# Designing a nanobody against a DUF2969 domain-containing protein from Lactobacillaceae

Target sequence: MSKKKQNIDVNLDEKKNSKGEVVQTLKIGSELIGEITTKESGMVADYRHKKTFPVKTVDEGIQMLISEYNLHH

Starting nanobody, numbered sequentially along the chain: QVQLQESGGGLVQAGGSLRLSCAASERTSSIRRMGWFRQGPGKEREFAAAIILDYGVTYYADSVKGRFTISRDNDKNTVYLQMNSLKPDDTAVYYCAAQTPRGFNLYKSEKEYDYWGQGTQVTVSS

Predicted starting complex, target first:
């Protein structure tokens, strides 16, 4: 990729929230970039509690959160 | 069609380290992500680690987190699994797997992966 920066460890992790919903967290180091929550009504990506996106897959959620992070850096 | 070749398996003492390699026959642009699954004696095959090649996003099974590190070398179409602080419970056949470009939901499920290597044996003695 022409602008590839081999640099930052972006880690995906998984937990359950207090409602029992599955949540994937995306972090750079210890800094939370966002979360992807799978609800019965659908899947939502949430960028730093500032902006949410309905998404169809975990993969789409990851792409949206990374895209949003790159826009604000 | 993607062909995967694992290497680096072997016998190691508990507390030791090994590095597995998996070379893919095609460029990383034809592959969305690569990962490692393992199957211990009498157990079902389970997820260990994966990397999404475009962004270098990594994720791990709880059982290996902090001890295993997955990385990539795009120039060699290769991913690596650095396994540190090995335990007897890590004894397994380790399989490399690759997914062609498409969306995924069950990001730790082997059902999401299209191509598989033959496996390489890792044996950890006490």
């Amino acid at each position: 990729m022409s602008k590839k920066k081999q640099n930052i460890d972006v880690n995906l992790d998984e937990k359950k929230n207090s409602k029992g919903e599955v949540v994937q967290t995306l972090k750079i180091g210890s800094e939370l970039i966002g979360e992807i929550t799978t609800k019965e009504s659908g899947m939502v990506a949430d960028y730093r509690h500032k902006k949410t996106f309905p998404v169809k897959t975990v993969d789409e959620g990851i792409q949206m959160l990374i895209s949003e992070y790159n826009l604000h850096h | 069609q993607v062909q995967l070749q694992e290497s680096g398996g072997g016998l190691v003492q508990a507390g030791g380290s090994l590095r597995l390699s998996c070379a893919a026959s095609e460029r990383t642009s034809s592959i969305r992500r690569m990962g490692w699954f393992r199957q211990g004696p009498g157990k079902e095959r389970e997820f260990a680690a994966a990397i999404i090649l475009d962004y270098g996003v990594t994720y791990y099974a709880d059982s290996v987190k902090g001890r295993f590190t997955i990385s990539r070398d795009n120039d060699k179409n290769t991913v690596y699994l650095q396994m540190n602080s090995l335990k007897p419970d890590d004894t397994a056949v380790y399989y490399c797997a690759a997914q062609t470009p498409r969306g995924f939901n069950l990001y730790k499920s082997e059902k999401e992966y299209d191509y598989w290597g033959q496996g390489t044996q890792v044996t950890v003695s006490s």

All structures and binding outcomes here are computed predictions, not measurements.

## Threonine 58 to tyrosine, phenylalanine 104 to tyrosine

Problem: The binder's CDR2 residue Thr58 pairs backbones with target Val10 and Leu12 and hydrogen-bonds to Asn11. Its CDR3 residue Phe104 makes backbone hydrogen bonds with target Val58 and Asp59 and packs against Asp59 and Ile62. Would you expect these replacements to loosen the hold?

Solution: Yes, the predicted hold loosens sharply, and the starting design remains the incumbent. The mutant has no reliable pose. Either tyrosine might crowd its site.

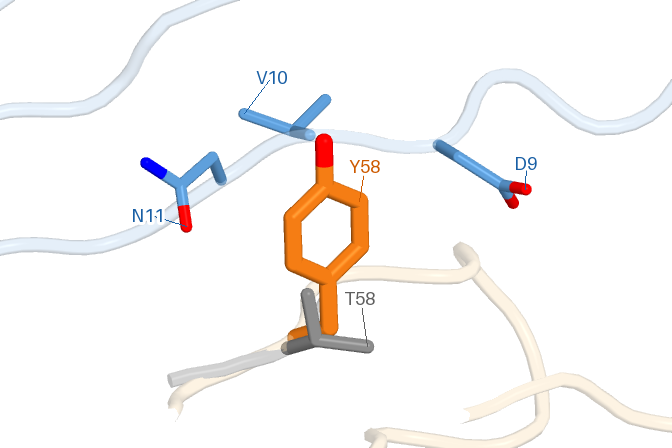
Threonine 58 to tyrosine (old side chain gray, new orange) beside target Asp9, Val10 and Asn11 (blue). In every panel, a dashed line is a polar contact in that particular model; a bond that most other predictions lack is treated as absent in the text.

## Phenylalanine 104 to tyrosine, tyrosine 107 to arginine

Problem: The binder's Phe104 rests on a target helix, and its Tyr107, also in CDR3, on target strand residues Leu12, Glu14 and Gln24. What is the verdict?

Solution: Strongly detrimental to predicted binding, with no dependable placement. Both replacements add polarity beside hydrophobic target residues, a possible cost.

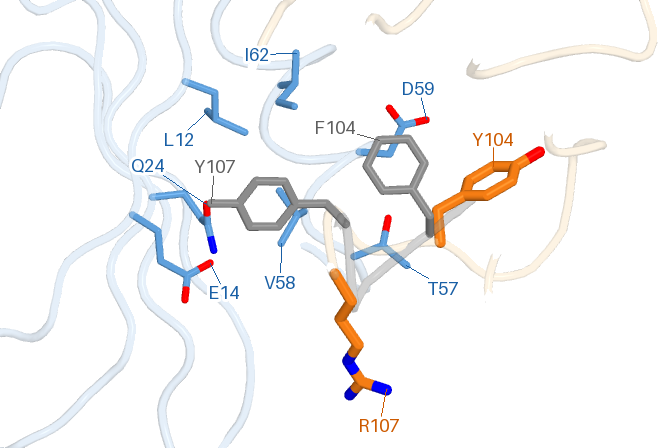
Phenylalanine 104 to tyrosine and tyrosine 107 to arginine near target Ile62, Leu12 and Glu14.

## Phenylalanine 104 to asparagine, tyrosine 107 to histidine

Problem: These binder rings cover target Ile62 and Leu12, respectively. Is replacing them bad news for binding?

Solution: Yes, predicted binding suffers badly, and the pose is uncertain. Smaller, more polar side chains probably bury those residues less well.

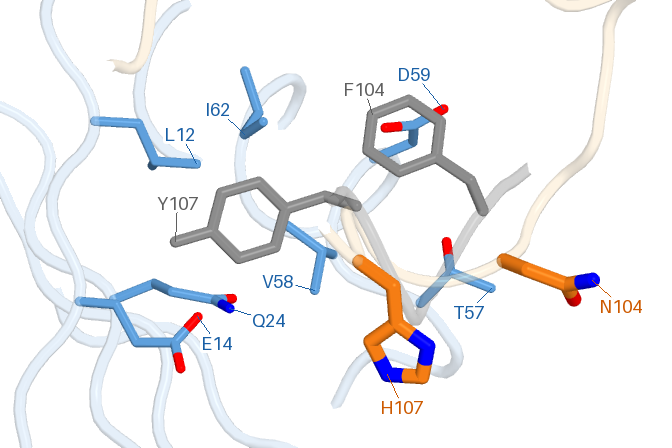
Tyrosine 107 to histidine and phenylalanine 104 to asparagine near target Leu12, Gln24 and Ile62.

## Phenylalanine 104 to lysine

Problem: The binder's Phe104 touches both acidic Asp59 and hydrophobic Ile62 on the target. What would you expect from lysine?

Solution: Expect much weaker predicted binding. No trustworthy pose emerges. This lone replacement suggests that a possible salt bridge cannot make up for the ring's packing.

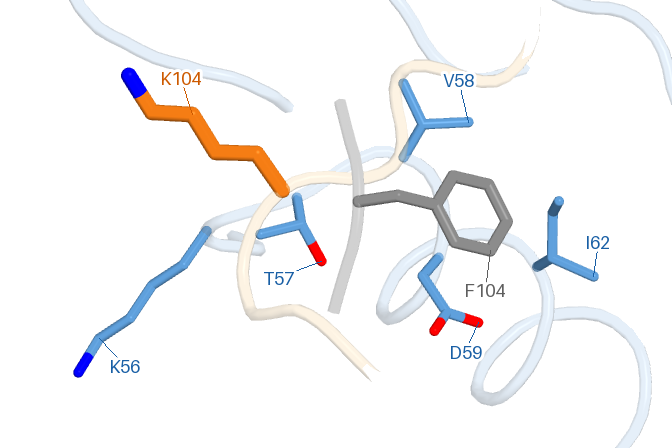
Phenylalanine 104 to lysine, overlaid on the incumbent's pose, near target Val58, Asp59 and Ile62.

## Valine 57 to threonine, phenylalanine 104 to asparagine

Problem: The binder's Val57, in CDR2, packs against target Val10, and its Phe104 against the helix. Would you expect a looser hold?

Solution: Yes, far looser in the prediction, without a settled pose. Threonine keeps valine's shape but adds polarity, though losing Phe104 could explain everything.

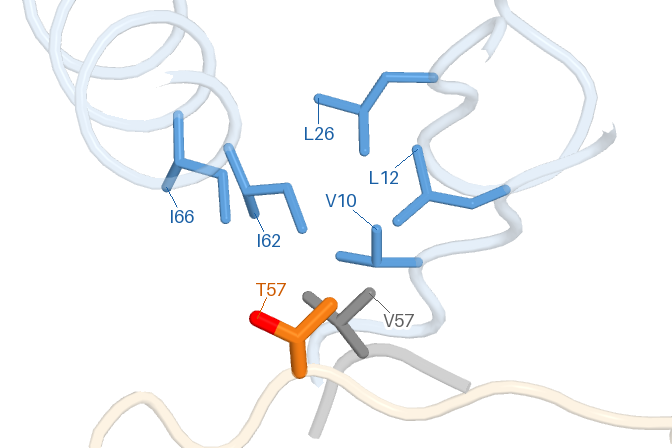
Valine 57 to threonine near target Val10, Leu12 and Ile66.

## Tyrosine 107 to tryptophan

Problem: The binder's Tyr107 lies against target Leu12, Glu14 and Gln24. What is the verdict on tryptophan?

Solution: Beneficial to predicted binding, so this mutant becomes the incumbent. Trp107 keeps target Leu12 and Glu14, trades Gln24 for Asp13, and hydrogen-bonds to Glu14. Fuller coverage of this strand probably helps.

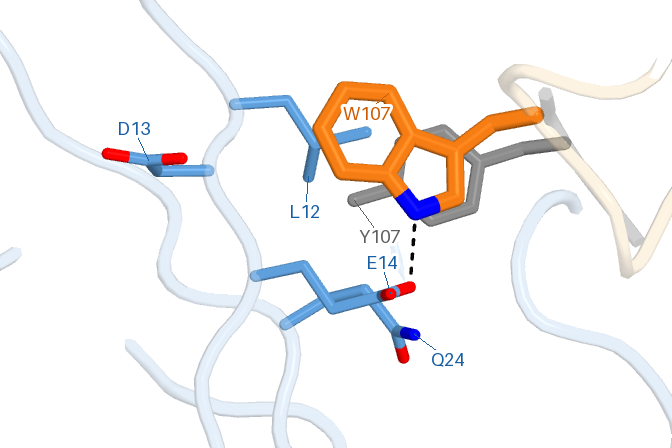
Tyrosine 107 to tryptophan beside target Leu12, Asp13, Glu14 and Gln24.

## Asparagine 105 to aspartate, tryptophan 107 to serine

Problem: The binder's Asn105, in CDR3, touches target Thr57 and hydrogen-bonds to the backbone of target Val58. Its Trp107 covers target Leu12 through Glu14. Is this pair bad news?

Solution: Yes, predicted binding suffers, and the incumbent stands. Asp105 only grazes target Val58, and Ser107 makes no lasting contact. Serine is probably too short, and aspartate lacks asparagine's side-chain hydrogen-bond donor.

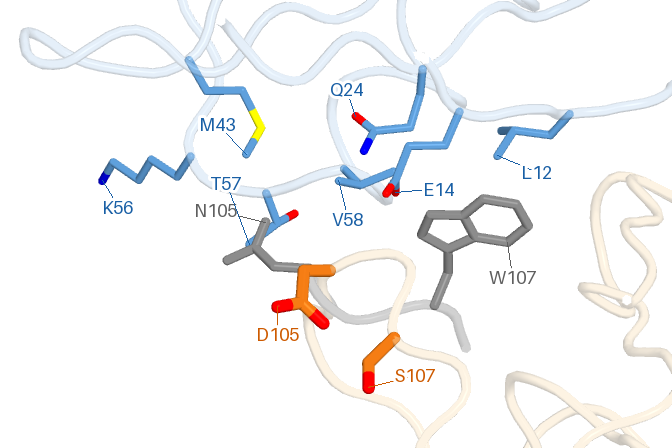
Tryptophan 107 to serine and asparagine 105 to aspartate near target Leu12, Glu14, Thr57 and Val58.

## Phenylalanine 104 to threonine, asparagine 105 to isoleucine

Problem: Both binder residues hydrogen-bond to the target backbone where the helix begins, at Val58. What would you expect from replacing them?

Solution: Expect far weaker computed binding, with no credible pose. Two beta-branched residues may distort the loop, besides removing its ring and amide.

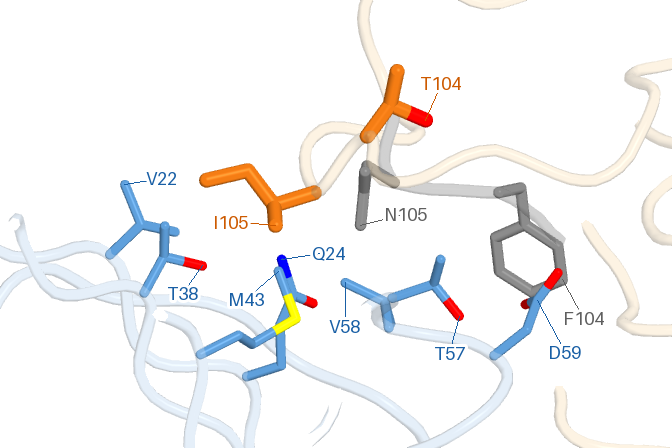
Asparagine 105 to isoleucine and phenylalanine 104 to threonine near target Thr57, Val58 and Asp59.

## Isoleucine 52 to leucine, phenylalanine 104 to tyrosine

Problem: The binder's Ile52, in CDR2, brushes target Ile62, against which its Phe104 packs. Would you expect the hold to loosen?

Solution: Yes, the modelled hold loosens greatly, and placement is unreliable. Every Tyr104 mutant so far fares poorly, suggesting an unwelcome hydroxyl, but each carries a second replacement.

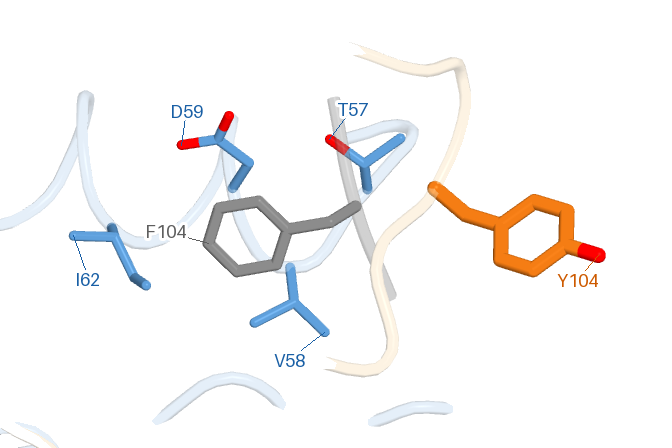
Phenylalanine 104 to tyrosine, overlaid on the incumbent's pose, near target Val58, Asp59 and Ile62.

## Phenylalanine 104 to leucine, tryptophan 107 to phenylalanine

Problem: The binder's Phe104 grips the target helix, and its Trp107 hydrogen-bonds to target Glu14. What is the verdict?

Solution: Highly detrimental, as predicted binding goes. Phe107 packs against target Leu12, Glu14 and Gln24, but Leu104 merely skims Thr57 and Val58. Binder Asn105 loses its contacts, although binder Arg33 gains a salt bridge to target Asp59. Leucine may fail to seat the loop.

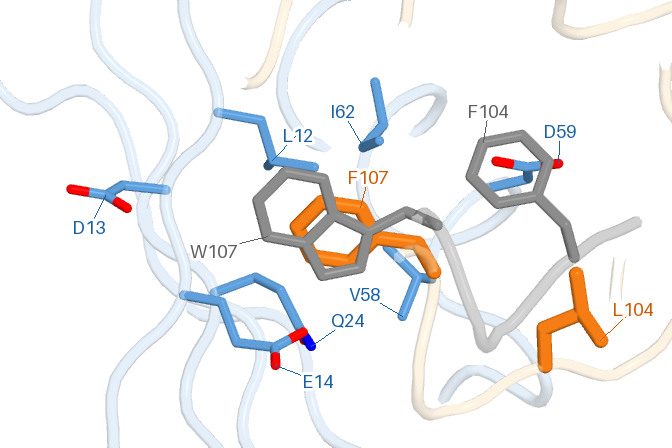
Tryptophan 107 to phenylalanine and phenylalanine 104 to leucine near target Leu12, Glu14, Val58 and Ile62.

## Valine 57 to serine, tyrosine 59 to glutamate

Problem: These CDR2 residues pack against target Val10 and Leu12, respectively. Is replacing them bad news?

Solution: Yes, predicted binding falls steeply, leaving no convincing pose. Both replacements remove hydrophobic surface, and glutamate may be repelled by target Asp13 and Glu14.

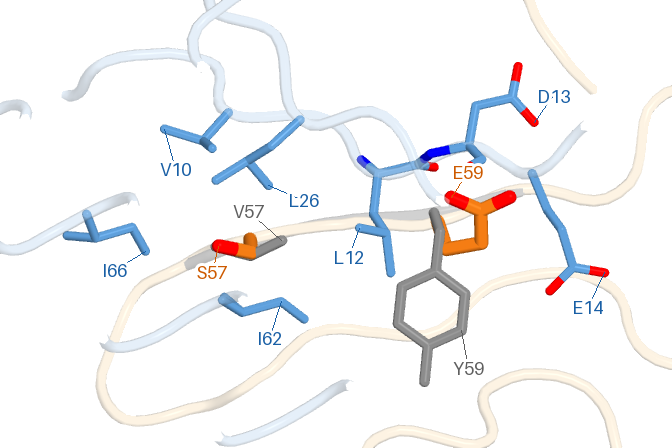
Valine 57 to serine and tyrosine 59 to glutamate, overlaid on the incumbent's pose, near target Val10, Leu12 and Glu14.

## Threonine 58 to alanine, phenylalanine 104 to histidine

Problem: The binder's Thr58 hydrogen-bonds along target Val10 through Leu12, while its Phe104 covers target Ile62. What would you expect here?

Solution: Expect much weaker predicted binding and an unresolved pose. Alanine favors strands less than threonine does, and histidine is a more polar ring. Either could be responsible.

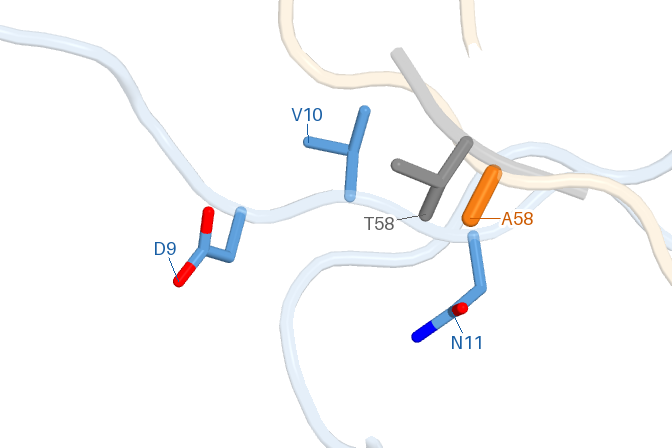
Threonine 58 to alanine beside target Asp9, Val10 and Asn11.

## Threonine 58 to isoleucine, tryptophan 107 to methionine

Problem: The binder's Thr58 and Trp107 hydrogen-bond to target Asn11 and Glu14, respectively. Would you expect these replacements to loosen the hold?

Solution: No, the predicted hold tightens greatly, and the new incumbent carries both. Ile58 keeps the backbone pairing and packs against target Asn11. Met107 touches target Leu12, Asp13, Glu14 and Gln24. Binder Val57 gains target Leu12, and binder Arg32 takes over target Gln63 from binder Tyr55. Strand-favoring isoleucine and flexible methionine may pack well enough to outweigh the lost hydrogen bonds, but their contributions cannot be separated.

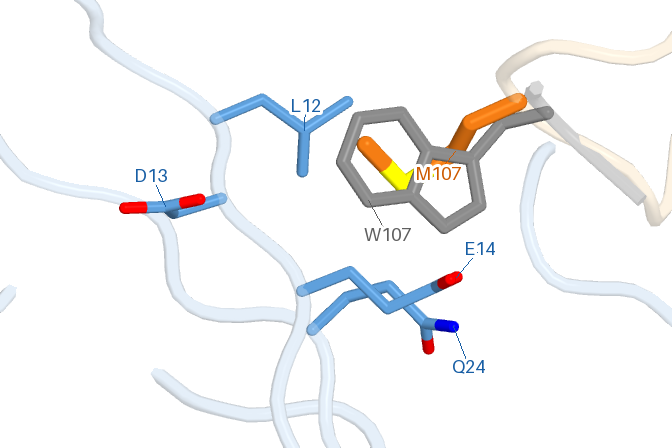
Tryptophan 107 to methionine beside target Leu12, Asp13, Glu14 and Gln24.

## Tyrosine 55 to glutamate, glycine 103 to serine

Problem: The binder's Tyr55, in CDR2, rests on target helix residue Ile66. Its Gly103, in CDR3, lightly touches target Asp59. What is the verdict?

Solution: Severely detrimental to modelled binding, with no reliable pose. Charge probably suits Ile66 poorly, and serine may restrict the loop beside Phe104.

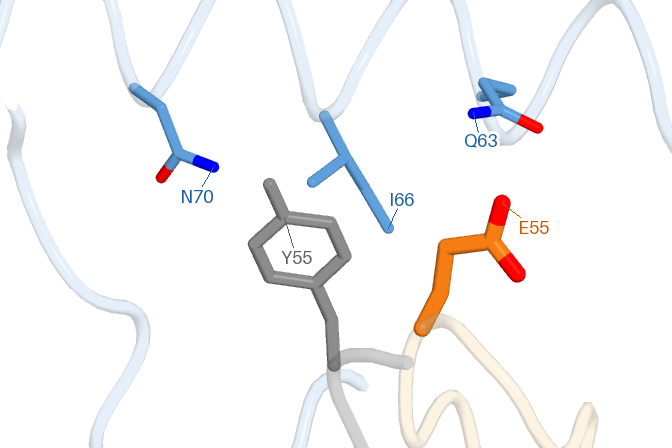
Tyrosine 55 to glutamate near target Gln63, Ile66 and Asn70.

## Tyrosine 55 to asparagine

Problem: The binder's Tyr55 packs against target Ile66. Is a small, neutral amide bad news here?

Solution: Yes, predicted binding suffers. Asn55 only brushes target Ile8, Ile62 and Ile66, and binder Phe104 loses its backbone bond to target Val58. This single replacement suggests that the ring supplies useful hydrophobic cover.

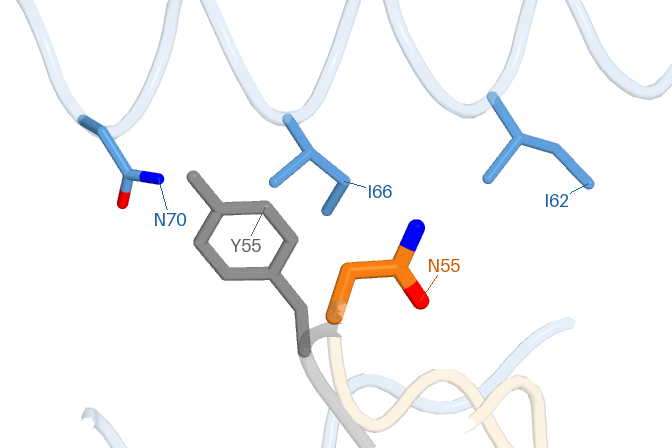
Tyrosine 55 to asparagine near target Ile62, Ile66 and Asn70.

## Isoleucine 58 to histidine, tyrosine 59 to alanine

Problem: The binder's Ile58 pairs with the target strand and touches Asn11, while its Tyr59 covers target Leu12. What would you expect from this mutant?

Solution: Expect far weaker predicted binding. His58 keeps the pairing and adds hydrogen bonds to target Asp9 and Val10, and Ala59 still touches Leu12. However, binder Met107 loses target Asp13 and Glu14, and binder Asp62 nears the like-charged Asp13. The extra bonds apparently cannot offset poorer packing.

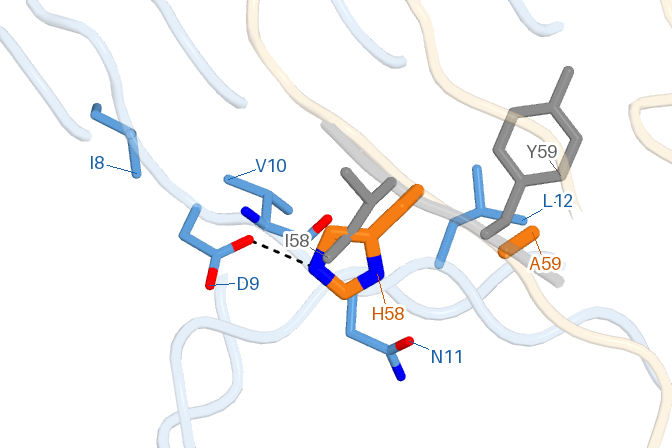
Isoleucine 58 to histidine and tyrosine 59 to alanine along target Asp9 through Leu12.

## Isoleucine 58 to valine, tyrosine 59 to glutamate

Problem: The binder's Ile58 and Tyr59 lie against target Asn11 and Leu12, respectively. Would you expect a looser hold?

Solution: Yes, much looser in the prediction. Binder Val58 keeps isoleucine's contacts, and Glu59 still touches target Leu12 but sits near negative Glu14. Binder Val57 loses target Leu12, and Met107 again loses Asp13 and Glu14. Repulsion and the missing ring are the likelier causes.

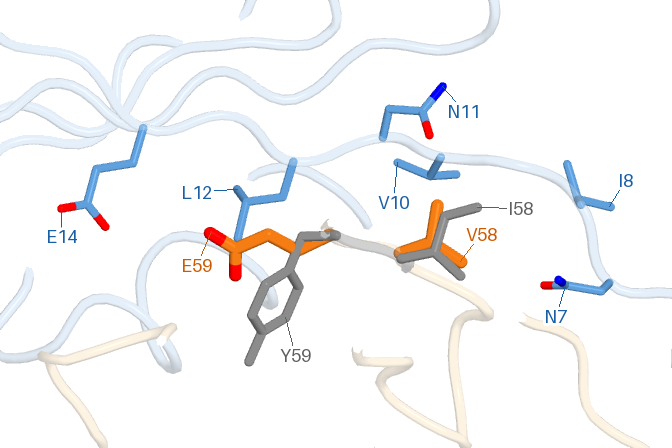
Isoleucine 58 to valine and tyrosine 59 to glutamate near target Asn11, Leu12 and Glu14.

## Glycine 56 to isoleucine, phenylalanine 104 to leucine

Problem: The binder's Gly56, in CDR2, grazes target Ile8 and Val10, while its Phe104 grips the helix. What is the verdict?

Solution: Strongly detrimental to predicted binding, so the incumbent stays. Ile56 packs against target Asp9 and bonds to Val10's backbone, but Leu104 hardly reaches the target. Binder Ile52 loses target Ile62, and binder Asn105 loses its hydrogen bond. Leucine again seems unable to anchor CDR3.

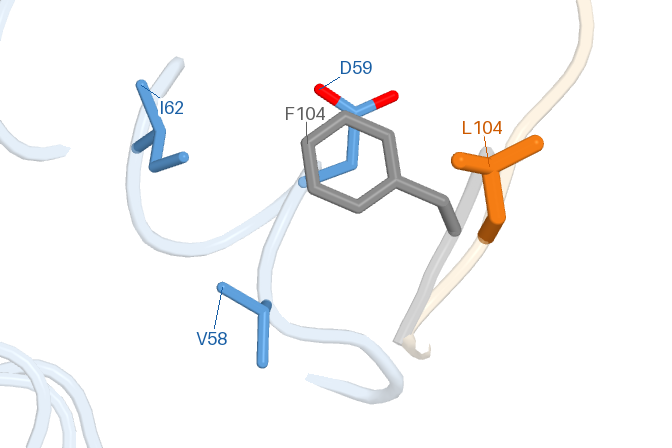
Phenylalanine 104 to leucine near target Val58, Asp59 and Ile62.

## What the target wants

The best design carries threonine 58 to isoleucine and tyrosine 107 to methionine. Its modelled interface is confident, and its predicted binding far exceeds the starting design's.

Final sequence: QVQLQESGGGLVQAGGSLRLSCAASERTSSIRRMGWFRQGPGKEREFAAAIILDYGVIYYADSVKGRFTISRDNDKNTVYLQMNSLKPDDTAVYYCAAQTPRGFNLMKSEKEYDYWGQGTQVTVSS

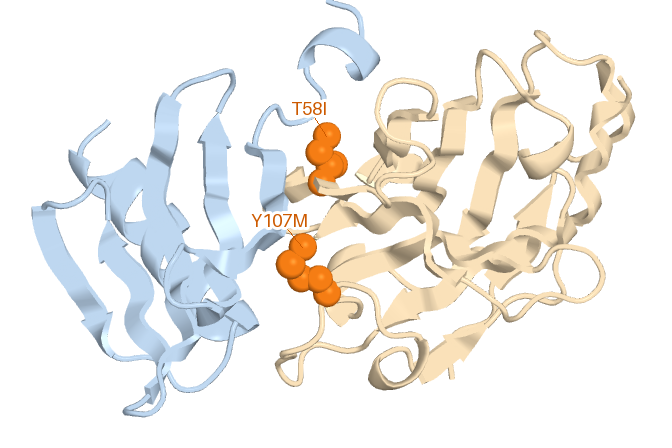
The final complex, with the target pale blue, the binder pale orange and the changed side chains as orange spheres.

At the target helix, the predictions favor binder Phe104, packed against Asp59 and Ile62 and held by backbone hydrogen bonds. Every mutant lacking it fares far worse, though only lysine is tried alone. They also favor binder Tyr55 over target Ile66, while the best design keeps Asn105 bonded to the target backbone.

Along the target strand, the predictions favor backbone pairing through a beta-branched binder residue 58, hydrophobic Val57 and aromatic Tyr59 over target Val10 and Leu12, and a long, largely nonpolar residue 107. Binder Arg32 and Lys65, never replaced, form salt bridges with target Asp59 and Asp13.

The predictions argue against small or polar residues at the packing positions, negative charge near target Asp13 and Glu14, and gaining hydrogen bonds at the expense of close packing.